Side-chain replacements in a nanobody against YtxJ

The target is the bacillithiol system protein YtxJ from an unclassified Bacteroidota, possibly one domain of it: MKWIEINNTRELEQFLANADKTQPLIIFKHSTRCSVSRMSKQLFEGEWKNDKEVYLINVVENRETSNSVASKFGIQHESPQILVIKNGRCIYDASHSMIDANTVSGYM

The starting binder is a 126-residue nanobody: QVQLQESGGGLVQAGGSLRLSCAASGNVSGIAVMGWYRQAPGKERELVASILNGDNIDYADSVKGRFTISRDNAKNTVYLQMNSLKPEDTAVYYCAALSRRYLDYSSPRKIYYFYWGQGTQVTVSS

The two are predicted to dock like this:
Amino acid sequence: MKWIEINNTRELEQFLANADKTQPLIIFKHSTRCSVSRMSKQLFEGEWKNDKEVYLINVVENRETSNSVASKFGIQHESPQILVIKNGRCIYDASHSMIDANTVSGYM
Amino acid sequence: QVQLQESGGGLVQAGGSLRLSCAASGNVSGIAVMGWYRQAPGKERELVASILNGDNIDYADSVKGRFTISRDNAKNTVYLQMNSLKPEDTAVYYCAALSRRYLDYSSPRKIYYFYWGQGTQVTVSS
Repeated sequence: MKWIEINNTRELEQFLANADKTQPLIIFKHSTRCSVSRMSKQLFEGEWKNDKEVYLINVVENRETSNSVASKFGIQHESPQILVIKNGRCIYDASHSMIDANTVSGYM
Repeated sequence: QVQLQESGGGLVQAGGSLRLSCAASGNVSGIAVMGWYRQAPGKERELVASILNGDNIDYADSVKGRFTISRDNAKNTVYLQMNSLKPEDTAVYYCAALSRRYLDYSSPRKIYYFYWGQGTQVTVSS
């Protein structure tokens, strides 16, 4: 599995602009200060059976970027949280105990 | 319902070693990740190490190279070998498990619950 870090709002805009909008773009929001979030990310990573890369936002270090995702797609911010973006809109999101790699794979 | 029982804590001199064990019982077939957290007085609980399987292990930076996590799936037990112990490793160590449960037979939807042990004290004297 490959993580691609989004480190600022400029990178977020570049990734969204360069993506094939007919394909899903997947964003995982992660808190490095929330120890529960680390096990959740580890589980997602271990159960992800795709070659598709997943974008990663560290919400502690990149709060502005994380908030920009929430406002751009109209999805309340959570961490941990996963979002599936397709055709310019969020078609699926899940937070905390509801994050499941198999469910997200179903959008591929 | 997963029950977690820790053992192996105690007092040790700096530079010494301890091995923690945590046995899981109850509905163990759903357990996906097992691991260790620690909490020192006045600090937040933090991840020490967690293991999904033999090749998927996460360590806190402060313990890399000193601590080794391992898992015996036949015994539903996770171990933490702690070497080169330092006074800053002093904390209550908690076993944790992340277990999956299915919401619906007609759908592969799952939710994940955290379970915690009661903790075991590790004290490293200088």

The site is a helical stretch of the target from S35 to E47, together with a loop from S97 to D100 and nearby R33 and N102. Numbering runs sequentially along each chain and follows no antibody scheme. All structures and binding outcomes here come from computation, with nothing measured. Each trial alters the reference, meaning the best design so far, and is compared with it. Replacements are always in the binder.

Trial 1, D58Q in CDR2, leaves predicted affinity about the same. The aspartate forms a salt bridge with target R38. Glutamine instead hydrogen-bonds to the R38 backbone and to target Q42, and also packs against Q42. The exchange appears even, and the starting design remains the reference.

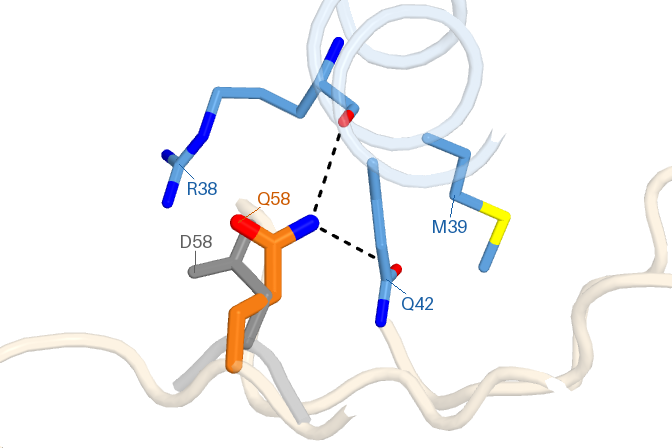
D58Q beside target R38, M39 and Q42, with the old side chain gray, the new one orange and target residues blue. The close-ups each come from a single predicted structure, whose polar contacts are dashed; only those that persist from model to model count as bonds in the text.

Trial 2, P108S in CDR3, scores level with the reference. Proline only grazes target D100 and serine makes no lasting contact, so little seems to be at stake. P108 stays.

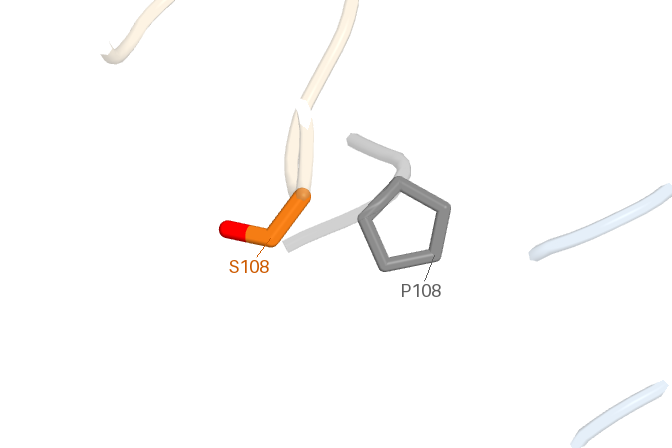
P108S, with no target residue near enough to draw.

Trial 3, A96M in CDR3, makes no clear difference to predicted binding. Methionine packs against target M39, which alanine hardly reaches, but binder Y37 loses its hold on target S35 and binder S50 stops packing on M39. Gains and losses may cancel, and alanine is retained.

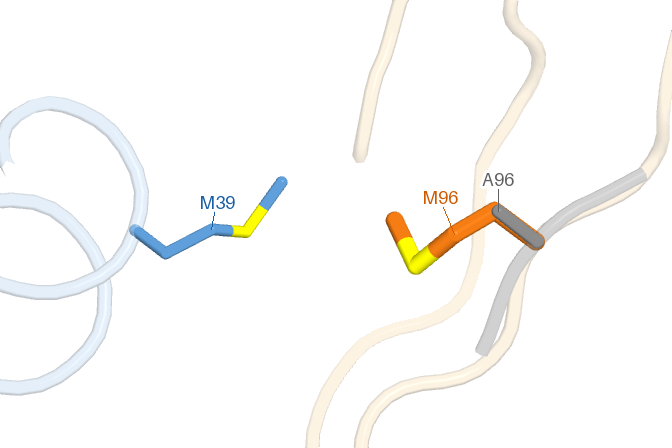
A96M beside target M39.

Trial 4, G35P in CDR1, is predicted to impair binding severely. Glycine just brushes target M39, and with proline no reliable complex is modelled. Proline restricts the backbone and removes an amide hydrogen, which may distort the strand supporting this face of the binder. It is discarded.

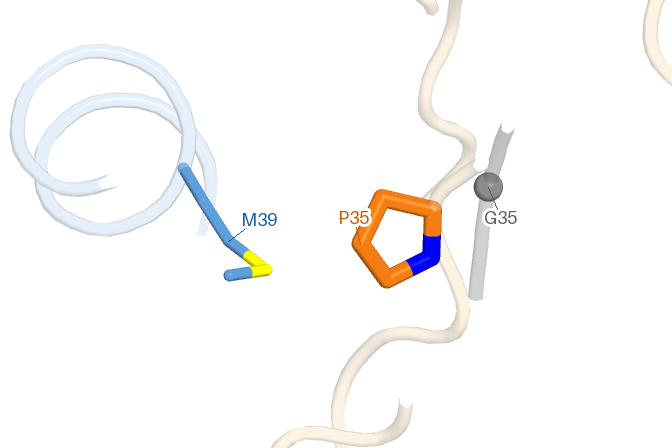
G35P beside target M39.

Trial 5, I51L/D58G/Y59F in CDR2, falls far behind in the prediction. In the reference, I51 lightly touches target Q42, D58 pairs with target R38, and the Y59 backbone hydrogen-bonds to R38. The variant has no dependable pose and is dropped. No single replacement can be blamed, and trial 1 suggests that the salt bridge itself is replaceable.

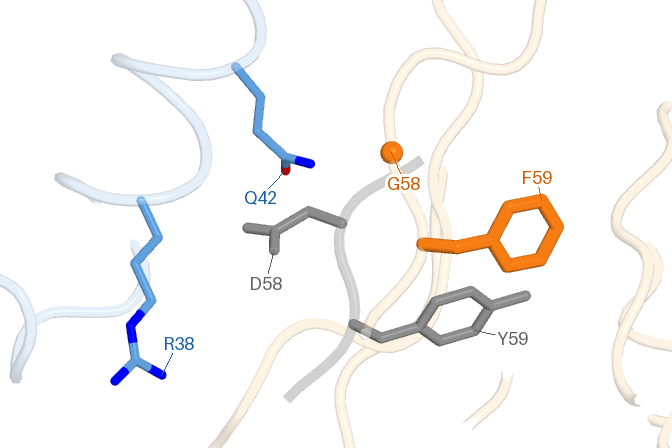
D58G and Y59F beside target R38 and Q42.

Trial 6, S50Y in CDR2, is strongly disfavored by the calculation. Serine lies against target M39 and hydrogen-bonds to target Q42, whereas the tyrosine variant cannot be placed with confidence. A broad, rigid ring probably does not fit so close to the helix, and it is not kept.

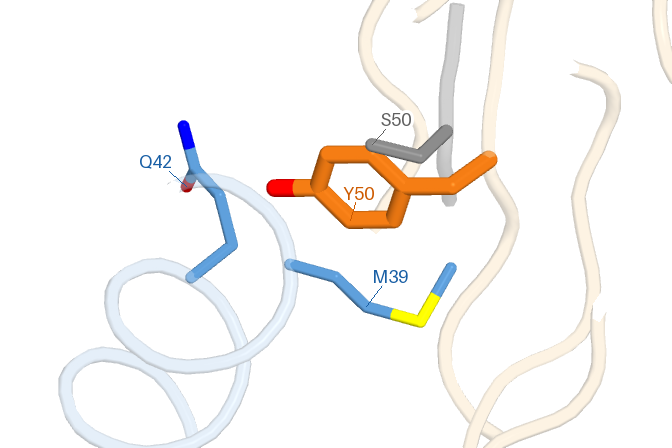
S50Y beside target M39 and Q42.

Trial 7, N56Y in CDR2, neither raises nor lowers predicted affinity appreciably. Asparagine hydrogen-bonds to target Q42 through both side chain and backbone. Tyrosine keeps the backbone bond, lies along target Q42, E45 and G46, and hydrogen-bonds to E45. This position evidently has room for a ring, but the reference keeps N56.

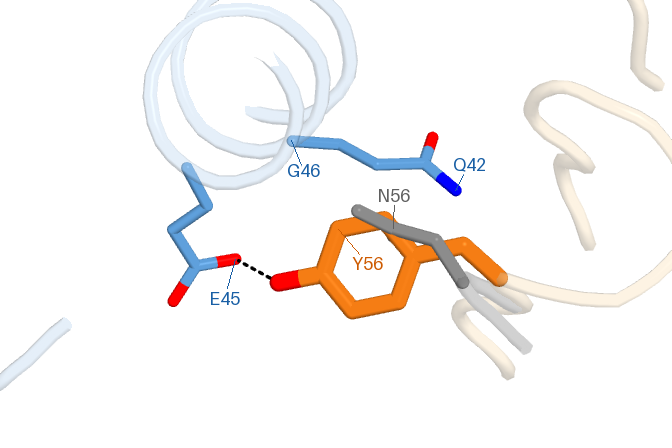
N56Y beside target Q42, E45 and G46.

Trial 8 is S50Q, and predicted affinity rises. Glutamine preserves serine's contacts with target M39 and Q42, adds a hydrogen bond to the target R38 backbone, and packs against R38 and Q42. Neighbors shift, with binder F114 reaching target S35 and binder Y37 losing its hydrogen bond there. A slender, flexible amide seems able to follow the helix where tyrosine cannot. This design becomes the reference.

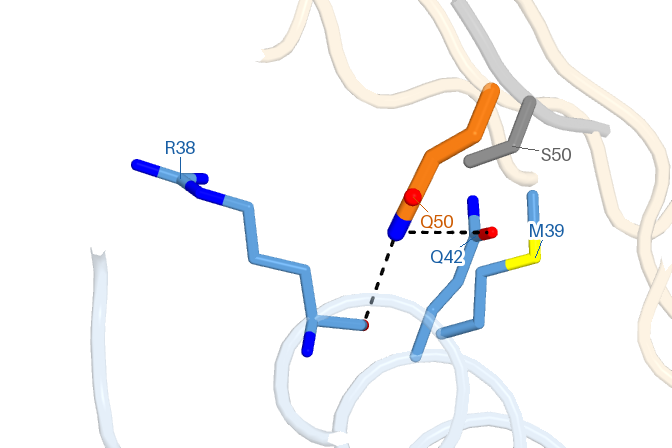
S50Q beside target R38, M39 and Q42.

Trial 9, N56G, scores below the new reference. The hydrogen bonds to target Q42 give way to a faint touch, and binder Q50 no longer packs on target R38. Since tyrosine is tolerated earlier, the position probably needs some side chain to engage the helix. N56 stays.

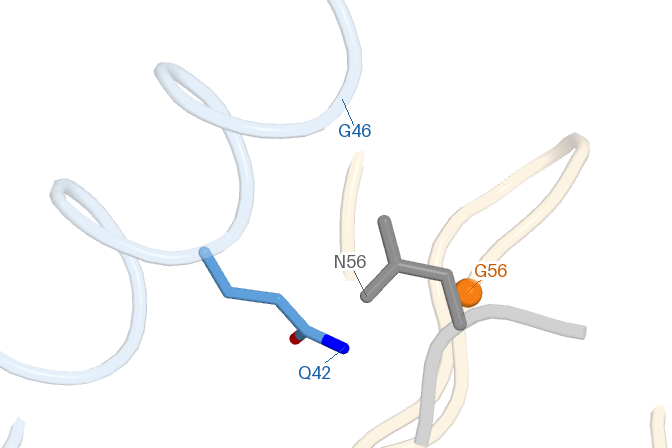
N56G beside target Q42 and G46.

Trial 10, F114Y in CDR3, comes out about even in the prediction. Phenylalanine covers target S35, V36 and M39, and tyrosine keeps the packing on V36 and M39. The shared ring appears to do the work, with no benefit from the hydroxyl. F114 is retained.

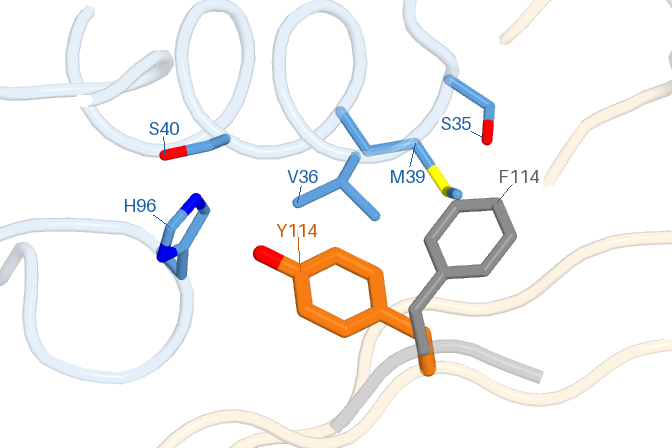
F114Y near target S35, V36, M39, S40 and H96.

Trial 11 is A96R, and predicted affinity falls sharply. Alanine sits at the edge of target M39, and arginine yields no credible complex. Because methionine is accommodated in trial 3, burying a long charged group is a likelier problem than added size alone. The reference is unchanged.

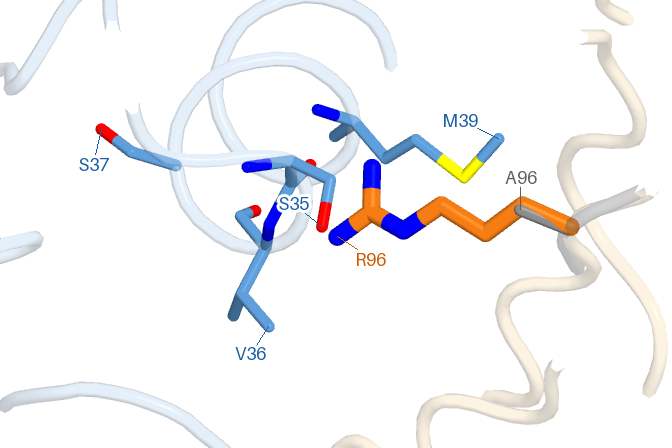
A96R near target S35, V36, S37 and M39.

Trial 12, V33I in CDR1, is predicted to impair binding. Valine packs on target M39, and isoleucine extends to target Q42 and L43 as well. However, binder A32, Q50 and F114 lose their packing on target L43, R38 and S35, respectively. The extra methyl group may nudge the helix away from these neighbors, and valine stays.

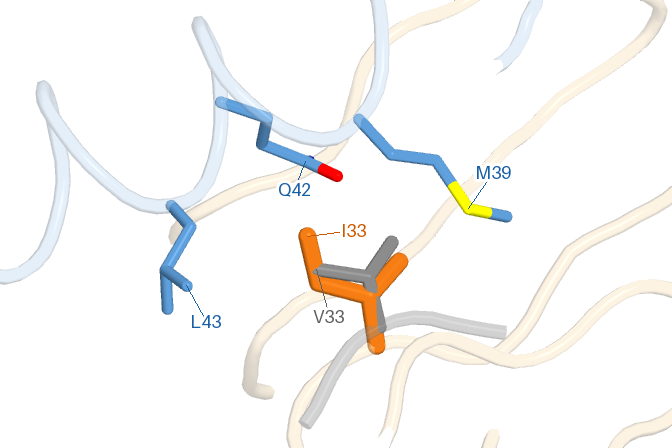
V33I beside target M39, Q42 and L43.

Trial 13, Y112T in CDR3, comes out ahead in the prediction. Tyrosine packs on target L43, S97, I99 and D100 and hydrogen-bonds to D100. Threonine keeps only the backbone-to-backbone hydrogen bond with S97, and binder K110 loses its salt bridge to D100. Meanwhile binder N56, A96 and R100 gain packing on target Q42, M39 and L43, respectively. Removing the ring may let the binder settle against the helix, though the contacts do not fully explain the gain. T112 is carried forward.

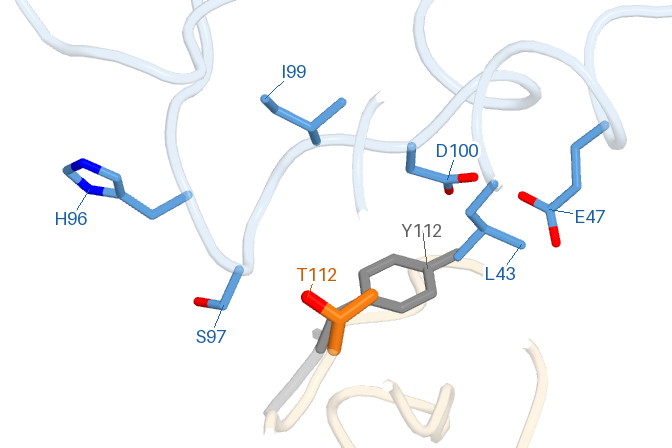
Y112T near target L43, E47 and the H96 to D100 stretch.

Trial 14, F114G, scores far below the reference. It removes the ring lying over target S35, V36 and M39, and no trustworthy pose remains. That nonpolar cover looks essential, so the replacement is rejected.

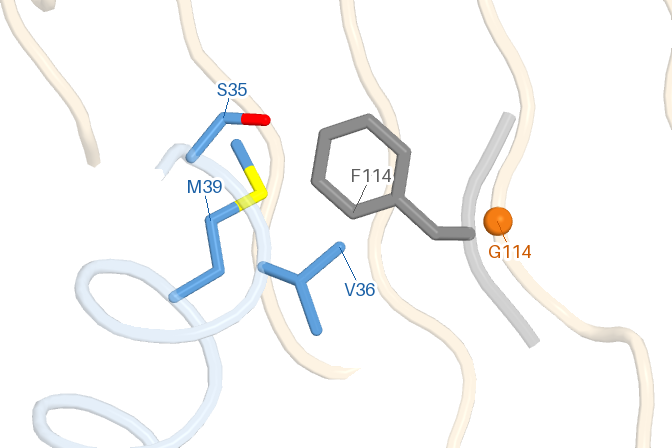
F114G beside target S35, V36 and M39.

Trial 15, F114H, is predicted to weaken binding greatly. Histidine offers a ring to the same target patch, yet the complex is no longer modelled reliably. It is smaller and more polar than phenylalanine or tyrosine, and probably a poor match for V36 and M39. F114 stays.

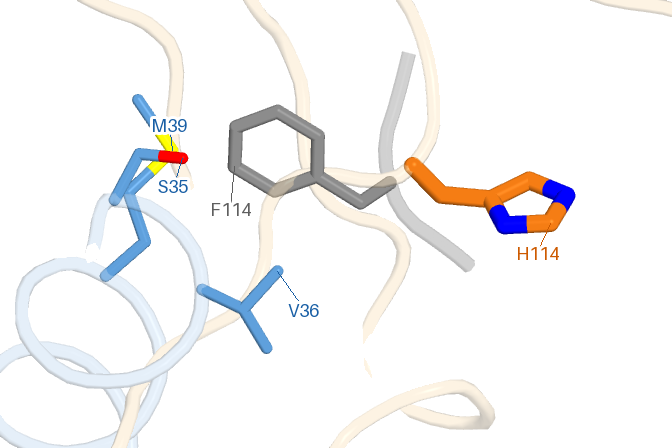
F114H beside target S35, V36 and M39.

Trial 16, I111P in CDR3, is favored by the calculation. Isoleucine packs on target M98, while proline only skims S97 and M98, and binder R109 takes up contact with M98. Binder R100 gains a hydrogen bond to the target I99 backbone and packing on D100, giving up a salt bridge with D100 and packing on target L43 and E47. Proline may help by setting the loop's shape. The variant becomes the reference.

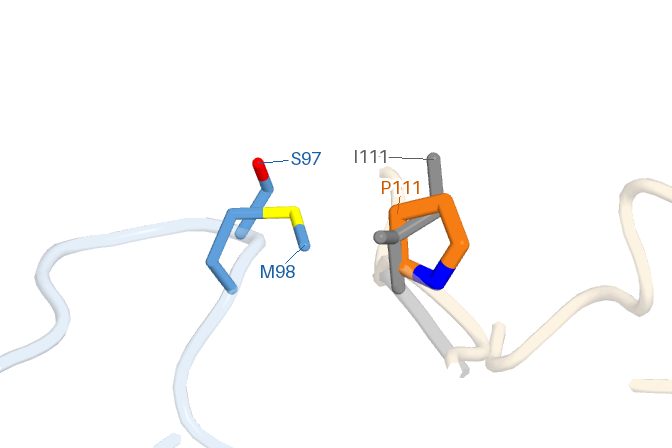
I111P beside target S97 and M98.

Trial 17, G54P/D104R/Y113E, is predicted to improve binding. None of these positions, the first in CDR2 and the others in CDR3, contacts the target steadily before or after. Elsewhere, binder N56 gains a hydrogen bond to target E45, P111 packs on target S97, and R109 leaves target M98. The effect is presumably indirect and cannot be assigned to any one replacement. All three are kept.

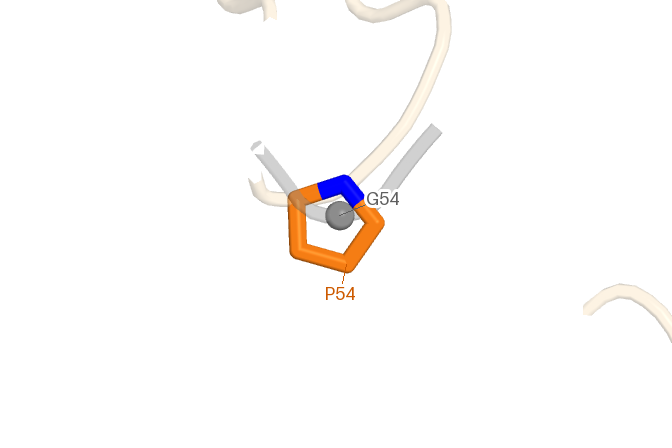
G54P, with no target residue near enough to draw.

Trial 18, A32Y/A96R/P111N in CDR1 and CDR3, is heavily disfavored in the prediction. The original residues rest on target L43, M39 and S97, respectively, and the variant finds no convincing pose. A96R, damaging alone in trial 11, could account for this, so the other two cannot be judged. None is kept.

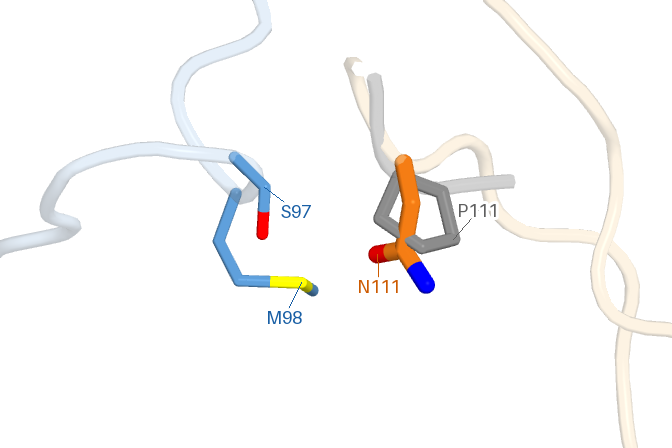
P111N beside target S97 and M98.

Trial 19 is L98R in CDR3, and predicted affinity drops steeply. Leucine packs against target M39 and L43, whereas arginine leaves no reliably modelled complex. A charge probably cannot be buried against these nonpolar side chains, and L98 stays.

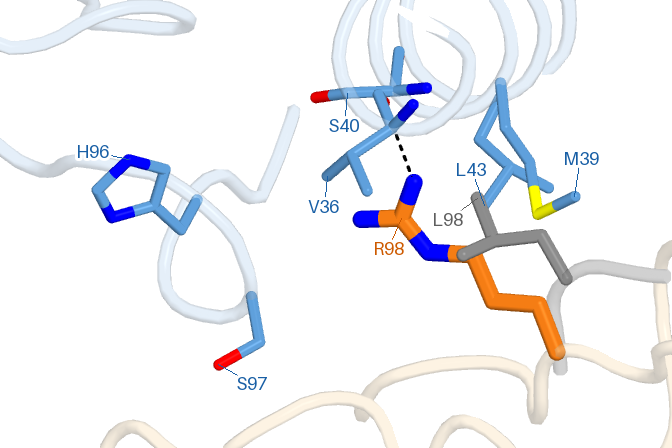
L98R near target V36, M39, S40, L43, H96 and S97.

The best design is that of trial 17, carrying S50Q/G54P/D104R/I111P/Y112T/Y113E. It has a confidently modelled interface and is predicted to bind far better than the start: QVQLQESGGGLVQAGGSLRLSCAASGNVSGIAVMGWYRQAPGKERELVAQILNPDNIDYADSVKGRFTISRDNAKNTVYLQMNSLKPEDTAVYYCAALSRRYLRYSSPRKPTEFYWGQGTQVTVSS

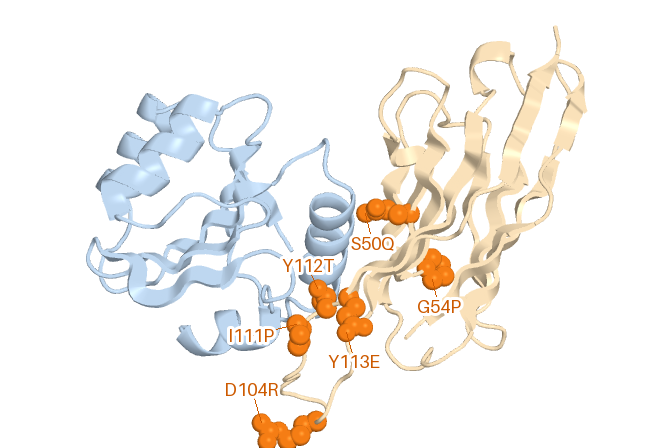
The final complex, with the target pale blue, the binder pale orange and side chains that differ from the start as orange spheres.

The predictions favor a close nonpolar fit over target V36, M39 and L43. On the binder, this means phenylalanine or tyrosine at 114, leucine at 98, valine rather than isoleucine at 33, and an uncharged residue such as alanine or methionine at 96. Along target R38, Q42 and E45, they favor neutral hydrogen-bonding side chains: glutamine at binder 50 and asparagine or tyrosine at 56, with a charge at 58 apparently optional. At the target loop, they favor compact P111 and T112, with the backbone of 112 bonded to target S97, while binder R100 links target E47 and I99.

The calculation disfavors arginine at binder 96 or 98, glycine or histidine at 114, tyrosine at 50, proline at 35 and glycine at 56. It also does not reward extra contacts for their own sake, so a replacement is best judged by how the whole interface settles around it.